# Designing a Minibinder Against a Bacterial HEPN Protein, Mutation by Mutation

The target is a HEPN domain-containing protein from Bacteria.

Target sequence: MTKQQQPLIEQARQSLDAAKLLTDAGHHGFAAARAYYSMFYVAEAFLAGKGLSFSRHSGVIAAFAQHFTRTKIVPDEFHRHLIRGLEIRHVGDYDYPGSVSAEEAQVQIARAEEFLLLAERLLGQEEPPVARDLPAQQQAGRPAARPRRPRARKR

Starting minibinder, the first baseline: DYYIEVEILGAKIKNVPYGNKTLVVAELKYRVEAENEGFYVLDAFLVDEDGEVVGSQEMYIYADKNDKSEKEVKIVYSDVAEKDLDKEFDVRIE

This is the structural model for those sequences.
Amino acid sequence: MTKQQQPLIEQARQSLDAAKLLTDAGHHGFAAARAYYSMFYVAEAFLAGKGLSFSRHSGVIAAFAQHFTRTKIVPDEFHRHLIRGLEIRHVGDYDYPGSVSAEEAQVQIARAEEFLLLAERLLGQEEPPVARDLPAQQQAGRPAARPRRPRARKR
Amino acid sequence: DYYIEVEILGAKIKNVPYGNKTLVVAELKYRVEAENEGFYVLDAFLVDEDGEVVGSQEMYIYADKNDKSEKEVKIVYSDVAEKDLDKEFDVRIE
């Protein structure tokens, strides 16, 4: 595990521990948000091993898929877990009653724990290289979505 | 240039008190149709009965190749002007 990866994995562990405390206290929205950040820091740790960093959440998630799940280094489900976690974090940051259920918070915590364990296994066996930083990179190659006009159902 | 189609199947939009302001929360059920696997970023506009945009949020979708799945999402609009809170809303996805 490199010197750039170690603090990211530690942040992921701290976020996961906070998520567990928050859901035990009935703050399921905040818990889900912390669980997402745990998974996000894990994704950043994988990318740091390739000398990559990004300024936007969507850039991190897209690059993680490009370099790790499409290449089958990491199971594809972790990409889907990141995207779902980002959706729920948006709501969870408000933590209003009924924003995120206890059951959903537990699902997000379990997913974050699984991802952290995978990262510790895969990155914990790497020899640290000479420390270096690379400039932030723009999200690569993801096509712009162009939805059809959303409207009331016609069928 | 990949296309994704999003069809709103149902929307439940409500005002939620939050400290000294009001959130507008949209609970959407939608169908995705995508030819290509991908991570898609769309805009979910909160619109009033005149079609005027009163709120905007990004919407993130993972789609499988040849996806025709149904999904659900909650979208929070935290900055809807007080004058617009009593209006009827819809969501337009672009």
């Amino acid at each position: 595990m490199t010197k750039q990866q170690q603090p990211l994995i530690e942040q992921a562990r701290q976020s996961l521990d906070a998520a567990k405390l928050l859901t035990d206290a009935g703050h399921h929205g905040f818990a889900a948000a912390r669980a997402y950040y745990s998974m996000f820091y894990v994704a950043e740790a994988f990318l740091a091993g390739k000398g990559l960093s990004f300024s936007r959440h969507s850039g991190v998630i897209a690059a993680f898929a490009q370099h790790f799940t499409r290449t089958k280094i990491v199971p594809d489900e972790f990409h889907r877990h990141l995207i779902r976690g980002l959706e729920i974090r948006h709501v969870g940051d408000y933590d209003y009653p009924g924003s995120v259920s206890a059951e959903e918070a537990q699902v997000q915590i379990a997913r974050a724990e699984e991802f952290l364990l995978l990262a510790e296994r895969l990155l914990g066996q790497e020899e640290p290289p000479v420390a270096r930083d690379l400039p932030a990179q723009q999200q690569a190659g993801r096509p712009a979505a162009r939805p059809r006009r959303p409207r009331a159902r016609k069928r | 240039d990949y296309y994704i189609e999003v069809e709103i199947l149902g929307a439940k939009i409500k005002n939620v008190p939050y400290g000294n302001k009001t959130l507008v929360v949209a609970e959407l059920k939608y169908r995705v149709e995508a030819e290509n696997e991908g991570f898609y970023v769309l805009d979910a506009f909160l619109v009033d009965e005149d079609g005027e945009v009163v709120g905007s949020q990004e919407m993130y979708i993972y789609a499988d190749k040849n996806d025709k799945s149904e999904k659900e999402v909650k979208i929070v609009y935290s900055d809807v002007a007080e004058k617009d809170l009593d209006k009827e809303f819809d969501v337009r996805i672009e």

Every structure and every effect on binding described here was computed by a prediction model; these are plausible guesses, and nothing was measured.

## The loop before strand 3, and strand 6

The first candidate was E37Y/I93W, and its predicted binding was unchanged, tentatively. Binder Glu37 sits in a loop, where its negative charge lay close to the target's Asp76. Tyr37 formed a hydrogen bond with Asp76 instead, plausibly because tyrosine is neutral. On strand 6, Ile93 had touched the target's Pro150, while Trp93 found no lasting partner. The baseline stayed as it was.

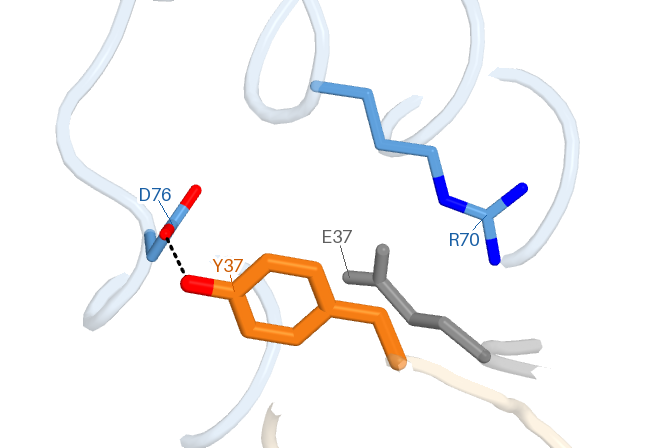
E37Y beside target residues Arg70 and Asp76, with the old side chain in gray, the new one in orange and the target in blue. These views use one predicted model apiece and draw its polar contacts as dashes; some don't hold up in repeat predictions, and the text doesn't count them.

The same two positions changed again in E37D/I93D. Modelled binding to the target came out at parity with the baseline, which was kept. Asp37 preserved the negative charge on a shorter side chain, and neither it nor Asp93 held a steady contact. Binder Tyr62 picked up a hydrogen bond to Asp76 as the pose moved. The lost Pro150 contact probably mattered little.

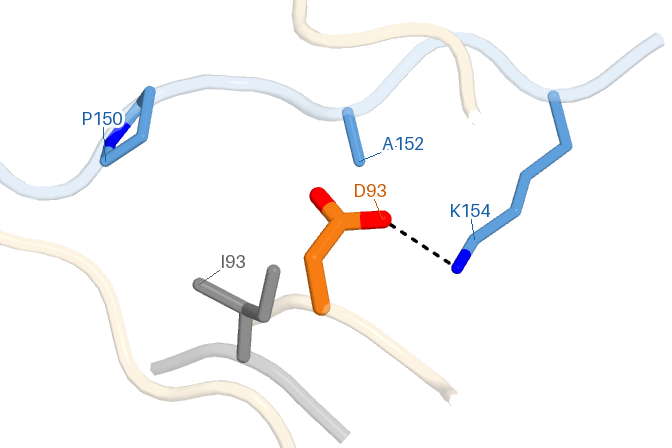
I93D on strand 6, shown with target residues Pro150, Ala152 and Lys154.

## The N-terminal strand and the strand 3–4 patch

Next came Y2D/Y18H, and the verdict was unchanged predicted binding, so neither mutation was carried forward. Tyr2, near the binder's N-terminus, had only brushed the target's tail. Asp2 formed a salt bridge with the target's Arg148, as opposite charges can. His18, on strand 1, still rested against the target's Tyr94, perhaps because it too is aromatic. The pose also shifted, bringing binder Ile4 to Pro150 and Phe39 to Pro147.

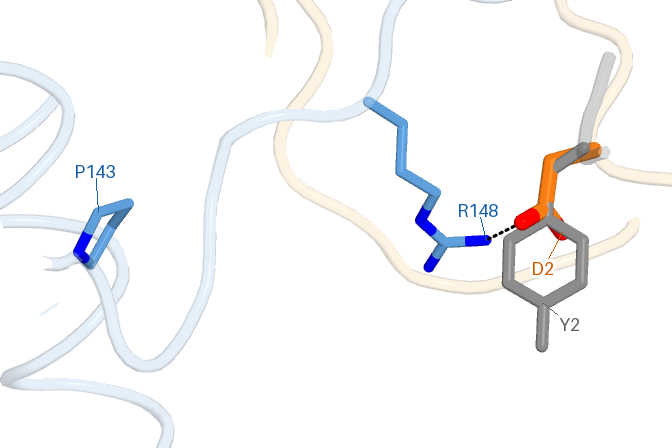
Y2D at the binder's N-terminus, with target residues Pro143 and Arg148.

F39L/Y62D was the following candidate, with binding predicted to be reduced, tentatively. Phe39 on strand 3 had nestled among the target's Ser58, Ile61, Ala62 and Ile83; Leu39 kept only Ile83. Tyr62 on strand 4 had covered His79, Arg80 and Ile83, and Asp62 also kept only Ile83. Two aromatic rings were lost from a largely nonpolar patch, a likely cost, though the pair can't be split into separate effects. The baseline stood.

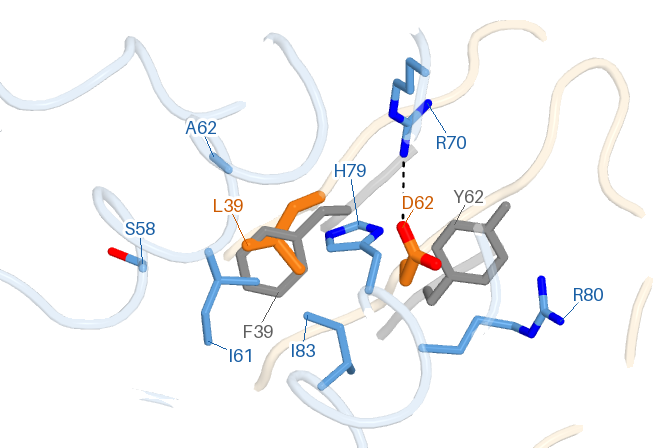
F39L and Y62D facing target residues Ser58, Ile61, Ala62, Arg70, His79, Arg80 and Ile83.

With E7S/L23H, the model predicted a large loss relative to the baseline, and both mutations were dropped. Glu7 had only grazed the target's Arg155, and Ser7 made no steady contact. On strand 2, His23 still touched the target's Tyr94 and Tyr96, just as Leu23 had. Its neighbor Tyr18, however, left Tyr94 for Tyr96 and Pro97. One possible reading is that a ring at position 23 crowds Tyr18.

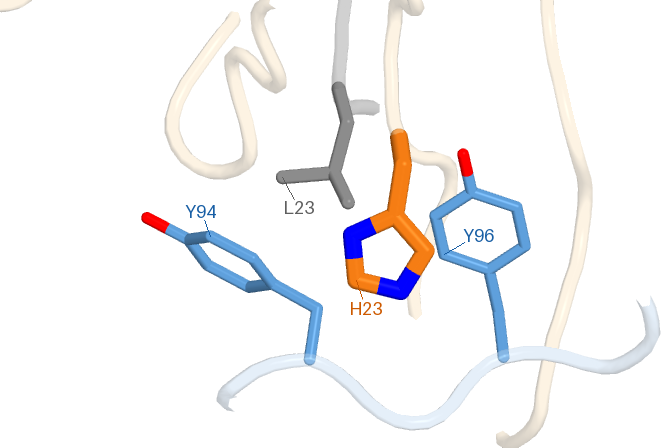
L23H on strand 2, next to target residues Tyr94 and Tyr96.

## Strands 4 and 5 along the target's helices

V76I/R92Q gave a candidate with reduced binding, according to the prediction, and the baseline was retained. Val76, on strand 5, makes a hydrogen bond to the target's His90 through its backbone and lies against Val91 and Tyr94. Ile76 kept all of that. Gln92, on strand 6, gained a contact with Lys154. The pose moved, but the listed contacts don't explain the loss.

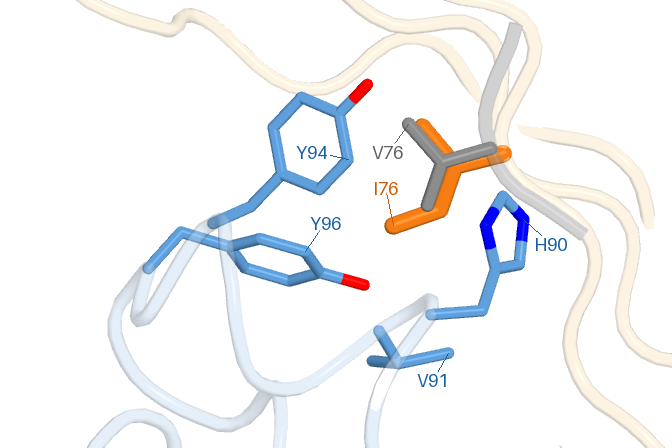
V76I on strand 5, with target residues His90, Val91, Tyr94 and Tyr96.

For L9Q/Y60M, binding was modelled as unchanged, tentatively, and the baseline carried on. Position 9, on strand 1, had no steady target contact before or after. On strand 4, Tyr60 had leaned on the target's Leu86, whereas Met60 settled against Ser58. Binder Ser78 lost its hydrogen bond to Tyr94, while Tyr2 gained contact with Arg148. Methionine is also sizable and largely nonpolar, which may be why this swap was tolerated.

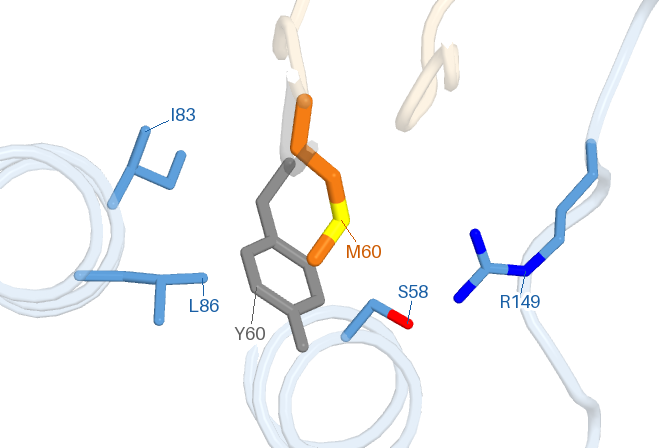
Y60M on strand 4, with target residues Ser58, Ile83, Leu86 and Arg149.

Y62W/K74R was examined next, and its computed binding was level with the baseline, so nothing was adopted. Trp62 kept the target's His79 and Ile83, lost Arg80 and reached Ala62. On strand 5, the Lys74 side chain had made hydrogen bonds to the backbone of Gly98 and Ser99; Arg74 kept the one to Ser99 and the contact with Val91. Each mutation preserved the character of its site, one aromatic and one positively charged, which may account for the tie.

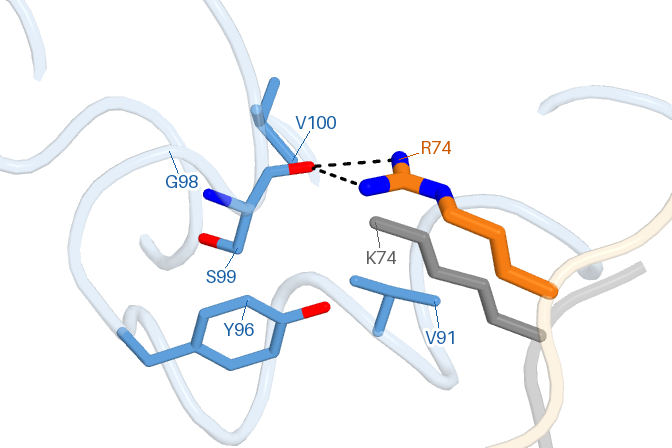
K74R on strand 5, with target residues Val91, Tyr96, Gly98, Ser99 and Val100.

The verdict on V25I/Q57P was reduced binding, again as a prediction, and the baseline didn't change. Ile25, on strand 2, touched the target's Tyr96 just as Val25 had. On strand 4, Gln57 had rested on His90, but Pro57 made no lasting contact. Nearby, Tyr60 lost Leu86 and Tyr62 lost Arg80. Proline fits poorly within a strand, so it may be the source of the trouble, although the two mutations weren't tested apart.

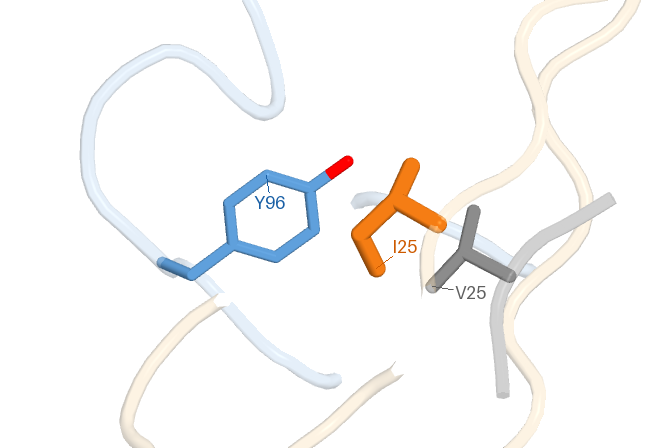
V25I on strand 2, beside target residue Tyr96.

## Aromatic positions on strands 1 and 4

Y18I/Y60I was predicted to bind less well than the baseline, tentatively, and it was set aside. Ile18 moved from the target's Tyr94 to Tyr96, and Ile60 only skimmed Leu86, where Tyr60 had made a firmer contact. Both mutations swapped an aromatic ring for a smaller aliphatic side chain, a reasonable explanation for the weaker contacts. Which one cost more is unknown.

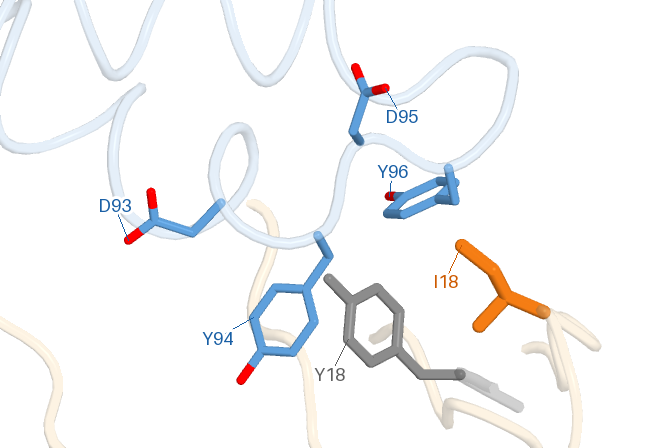
Y18I on strand 1, with target residues Asp93, Tyr94, Asp95 and Tyr96.

In the R31Q/Y62Q candidate, modelled binding fell far below the baseline, which remained in place. Position 31, on strand 2, had no steady contact in either version. Gln62 held on to the target's His79 but lost Arg80 and Ile83. Gln57 did gain a hydrogen bond to His90, yet Lys74 lost its bond to the Gly98 backbone. Replacing a broad ring with a smaller polar side chain probably hurt here.

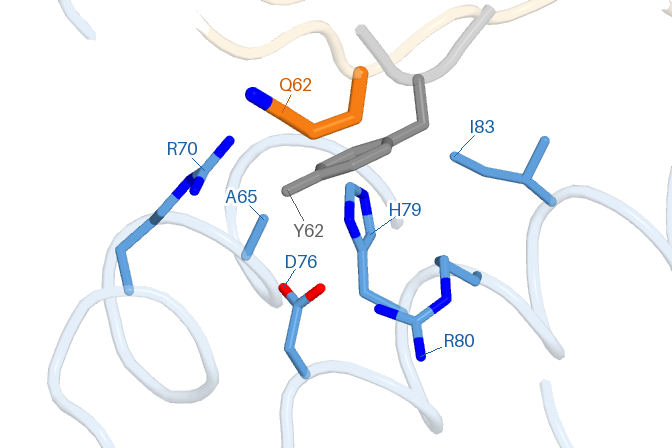
Y62Q on strand 4, with target residues Ala65, Arg70, Asp76, His79, Arg80 and Ile83.

## Between the target's tail and its tyrosines

D1S/E7F left predicted binding unchanged, and the baseline with it. Residue 1, at the start of the binder, touched nothing steadily as Asp or as Ser. Glu7 had made a glancing contact with the target's Arg155, and Phe7 made none that lasted. So little was at stake in the contacts at either position that parity is unsurprising.

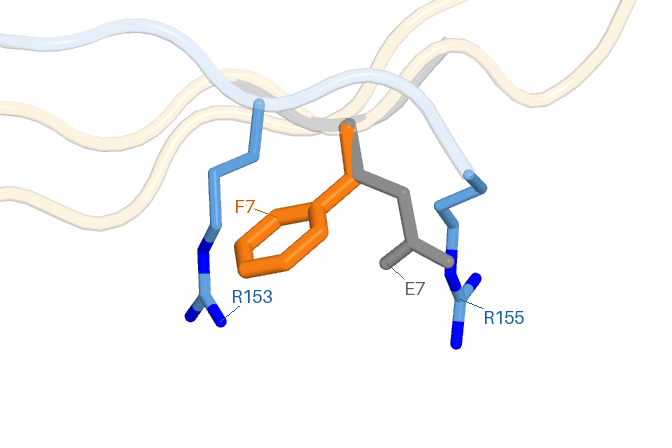
E7F on strand 1, with the old binder laid onto the new pose, near target residues Arg153 and Arg155.

Y40H/V76M followed, with binding expected to be reduced, tentatively; neither mutation was kept. Position 40, on strand 3, had no steady target contact before or after. Met76 retained the backbone hydrogen bond to the target's His90 and the contact with Tyr94, but touched His90 where Val76 had touched Val91. Methionine is longer than valine and may fit this site less neatly.

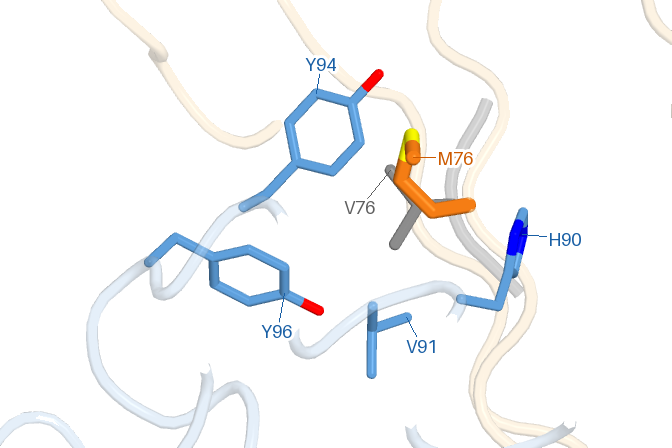
V76M on strand 5, with target residues His90, Val91, Tyr94 and Tyr96.

I8V/L23F was the next candidate, and the prediction was a loss relative to the baseline, which stayed put. Val8, on strand 1, gave up faint contacts with the target's Pro150 and Arg151. Phe23 still touched Tyr94 and Tyr96, but Tyr18 again slid from Tyr94 to Tyr96 and Pro97. The crowding idea fits this ring too, though I8V may have contributed.

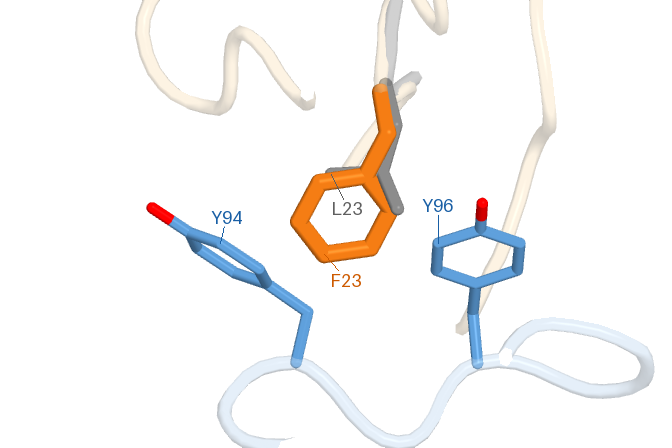
L23F on strand 2, with the old binder laid onto the new pose, near target residues Tyr94 and Tyr96.

The verdict on L23Y/E37Y was sharply reduced predicted binding, and the baseline was left alone. Tyr23 kept the target's Tyr94 but lost Tyr96, and Tyr18 made the same move away from Tyr94. Tyr37, meanwhile, gained contacts with Arg70 and His79, including a hydrogen bond to His79. Those gains evidently didn't compensate. Crowding by a ring at position 23 remains a plausible reason.

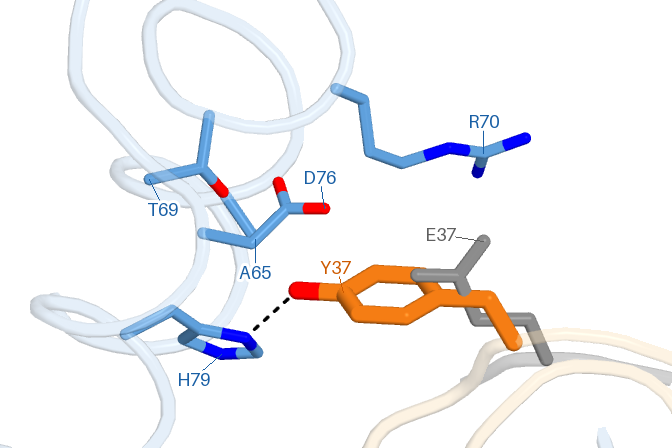
E37Y in the loop before strand 3, with target residues Ala65, Thr69, Arg70, Asp76 and His79.

## The arginine-rich tail and the loop beside it

Y2D/V73T brought predicted binding that was improved, tentatively, and both mutations were carried forward into a new baseline. Asp2 formed a salt bridge with the target's Arg148, an attraction between opposite charges. On strand 5, Val73 had touched nothing steadily, while Thr73 made a hydrogen bond to Glu87. The pose shifted too, bringing Ile4 to Pro150, Phe39 to Pro147 and Tyr40 to Arg148. The two mutations' shares can't be separated.

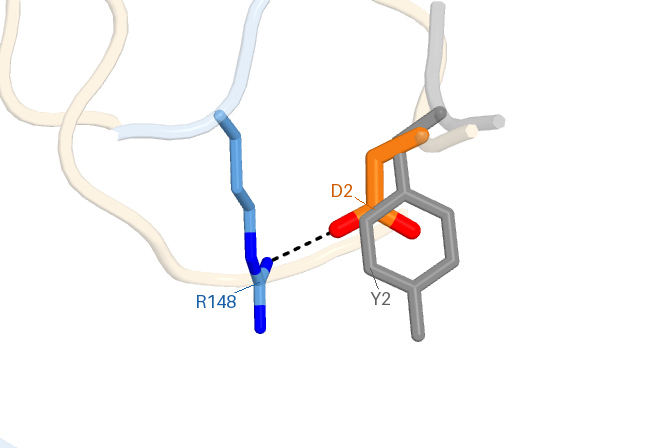
Y2D at the N-terminus, with the old binder laid onto the new pose, near target residue Arg148.

E37V/I61L was built on that new baseline, and its modelled binding was a further gain, so both mutations were kept. In this pose, Glu37 had formed a salt bridge with the target's Arg70 and a backbone hydrogen bond to Arg148. Val37 made no steady contact, and Leu61, on strand 4, grazed Ile83 as Ile61 had. Binder Asn36 did gain contact with Arg148, but the contacts don't clearly explain the improvement.

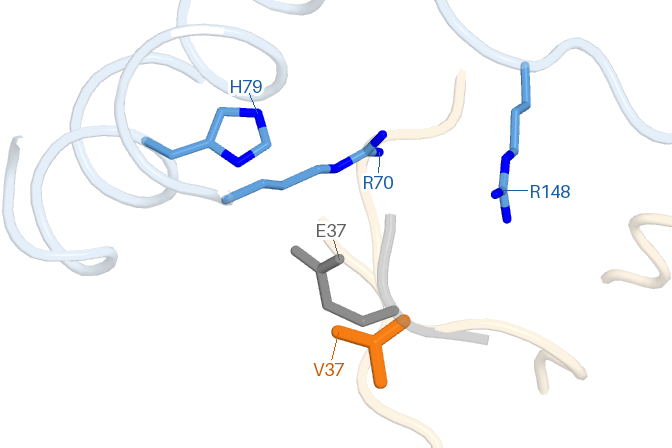
E37V in the loop before strand 3, with target residues Arg70, His79 and Arg148.

That candidate was the overall best, predicted to bind far better than the starting design. It carries Y2D, V73T, E37V and I61L.

Final sequence: DDYIEVEILGAKIKNVPYGNKTLVVAELKYRVEAENVGFYVLDAFLVDEDGEVVGSQEMYLYADKNDKSEKETKIVYSDVAEKDLDKEFDVRIE

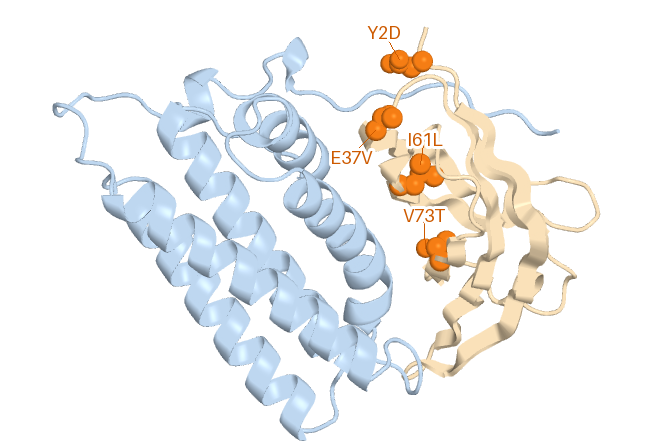
The whole final complex, with the target in pale blue, the binder in pale orange and the changed side chains as orange spheres.

## What this target wants from a binder

The predictions favor aromatic side chains at the patch around target residues Ser58, Ile61, Ala62, His79, Arg80 and Ile83. Tyr62 tolerated tryptophan but not aspartate or glutamine, each tested with a partner mutation. Phe39 appears to belong here too, though its only replacement, leucine, came alongside Y62D.

Around Tyr94 and Tyr96, they favor leucine at position 23. Histidine, phenylalanine and tyrosine all scored worse there, and each time Tyr18 left Tyr94. Position 18 itself seems to want a ring: histidine was tolerated, while isoleucine lost ground alongside Y60I. Valine looks best at position 76, since isoleucine and methionine both came with losses. Position 74 suits a positive charge, and proline at 57 is best avoided, with the caveat that it was tried only once, beside V25I.

Against the arginine-rich tail, acidic side chains make sense. Asp2 reached Arg148 both times it was tried, once at parity and once with a gain. In the final model, Glu5 pairs with Arg155, while Asp43 and Glu58 pair with Arg149. Thr73 adds a hydrogen bond to Glu87, but its own contribution was never isolated.

Some positions look forgiving. Residue 93 could lose its Pro150 contact without a predicted penalty, and position 37 accepted several side chains, with valine in the best design. An added contact alone is a poor guide: Tyr37 gained several beside L23Y, and predicted binding still fell sharply.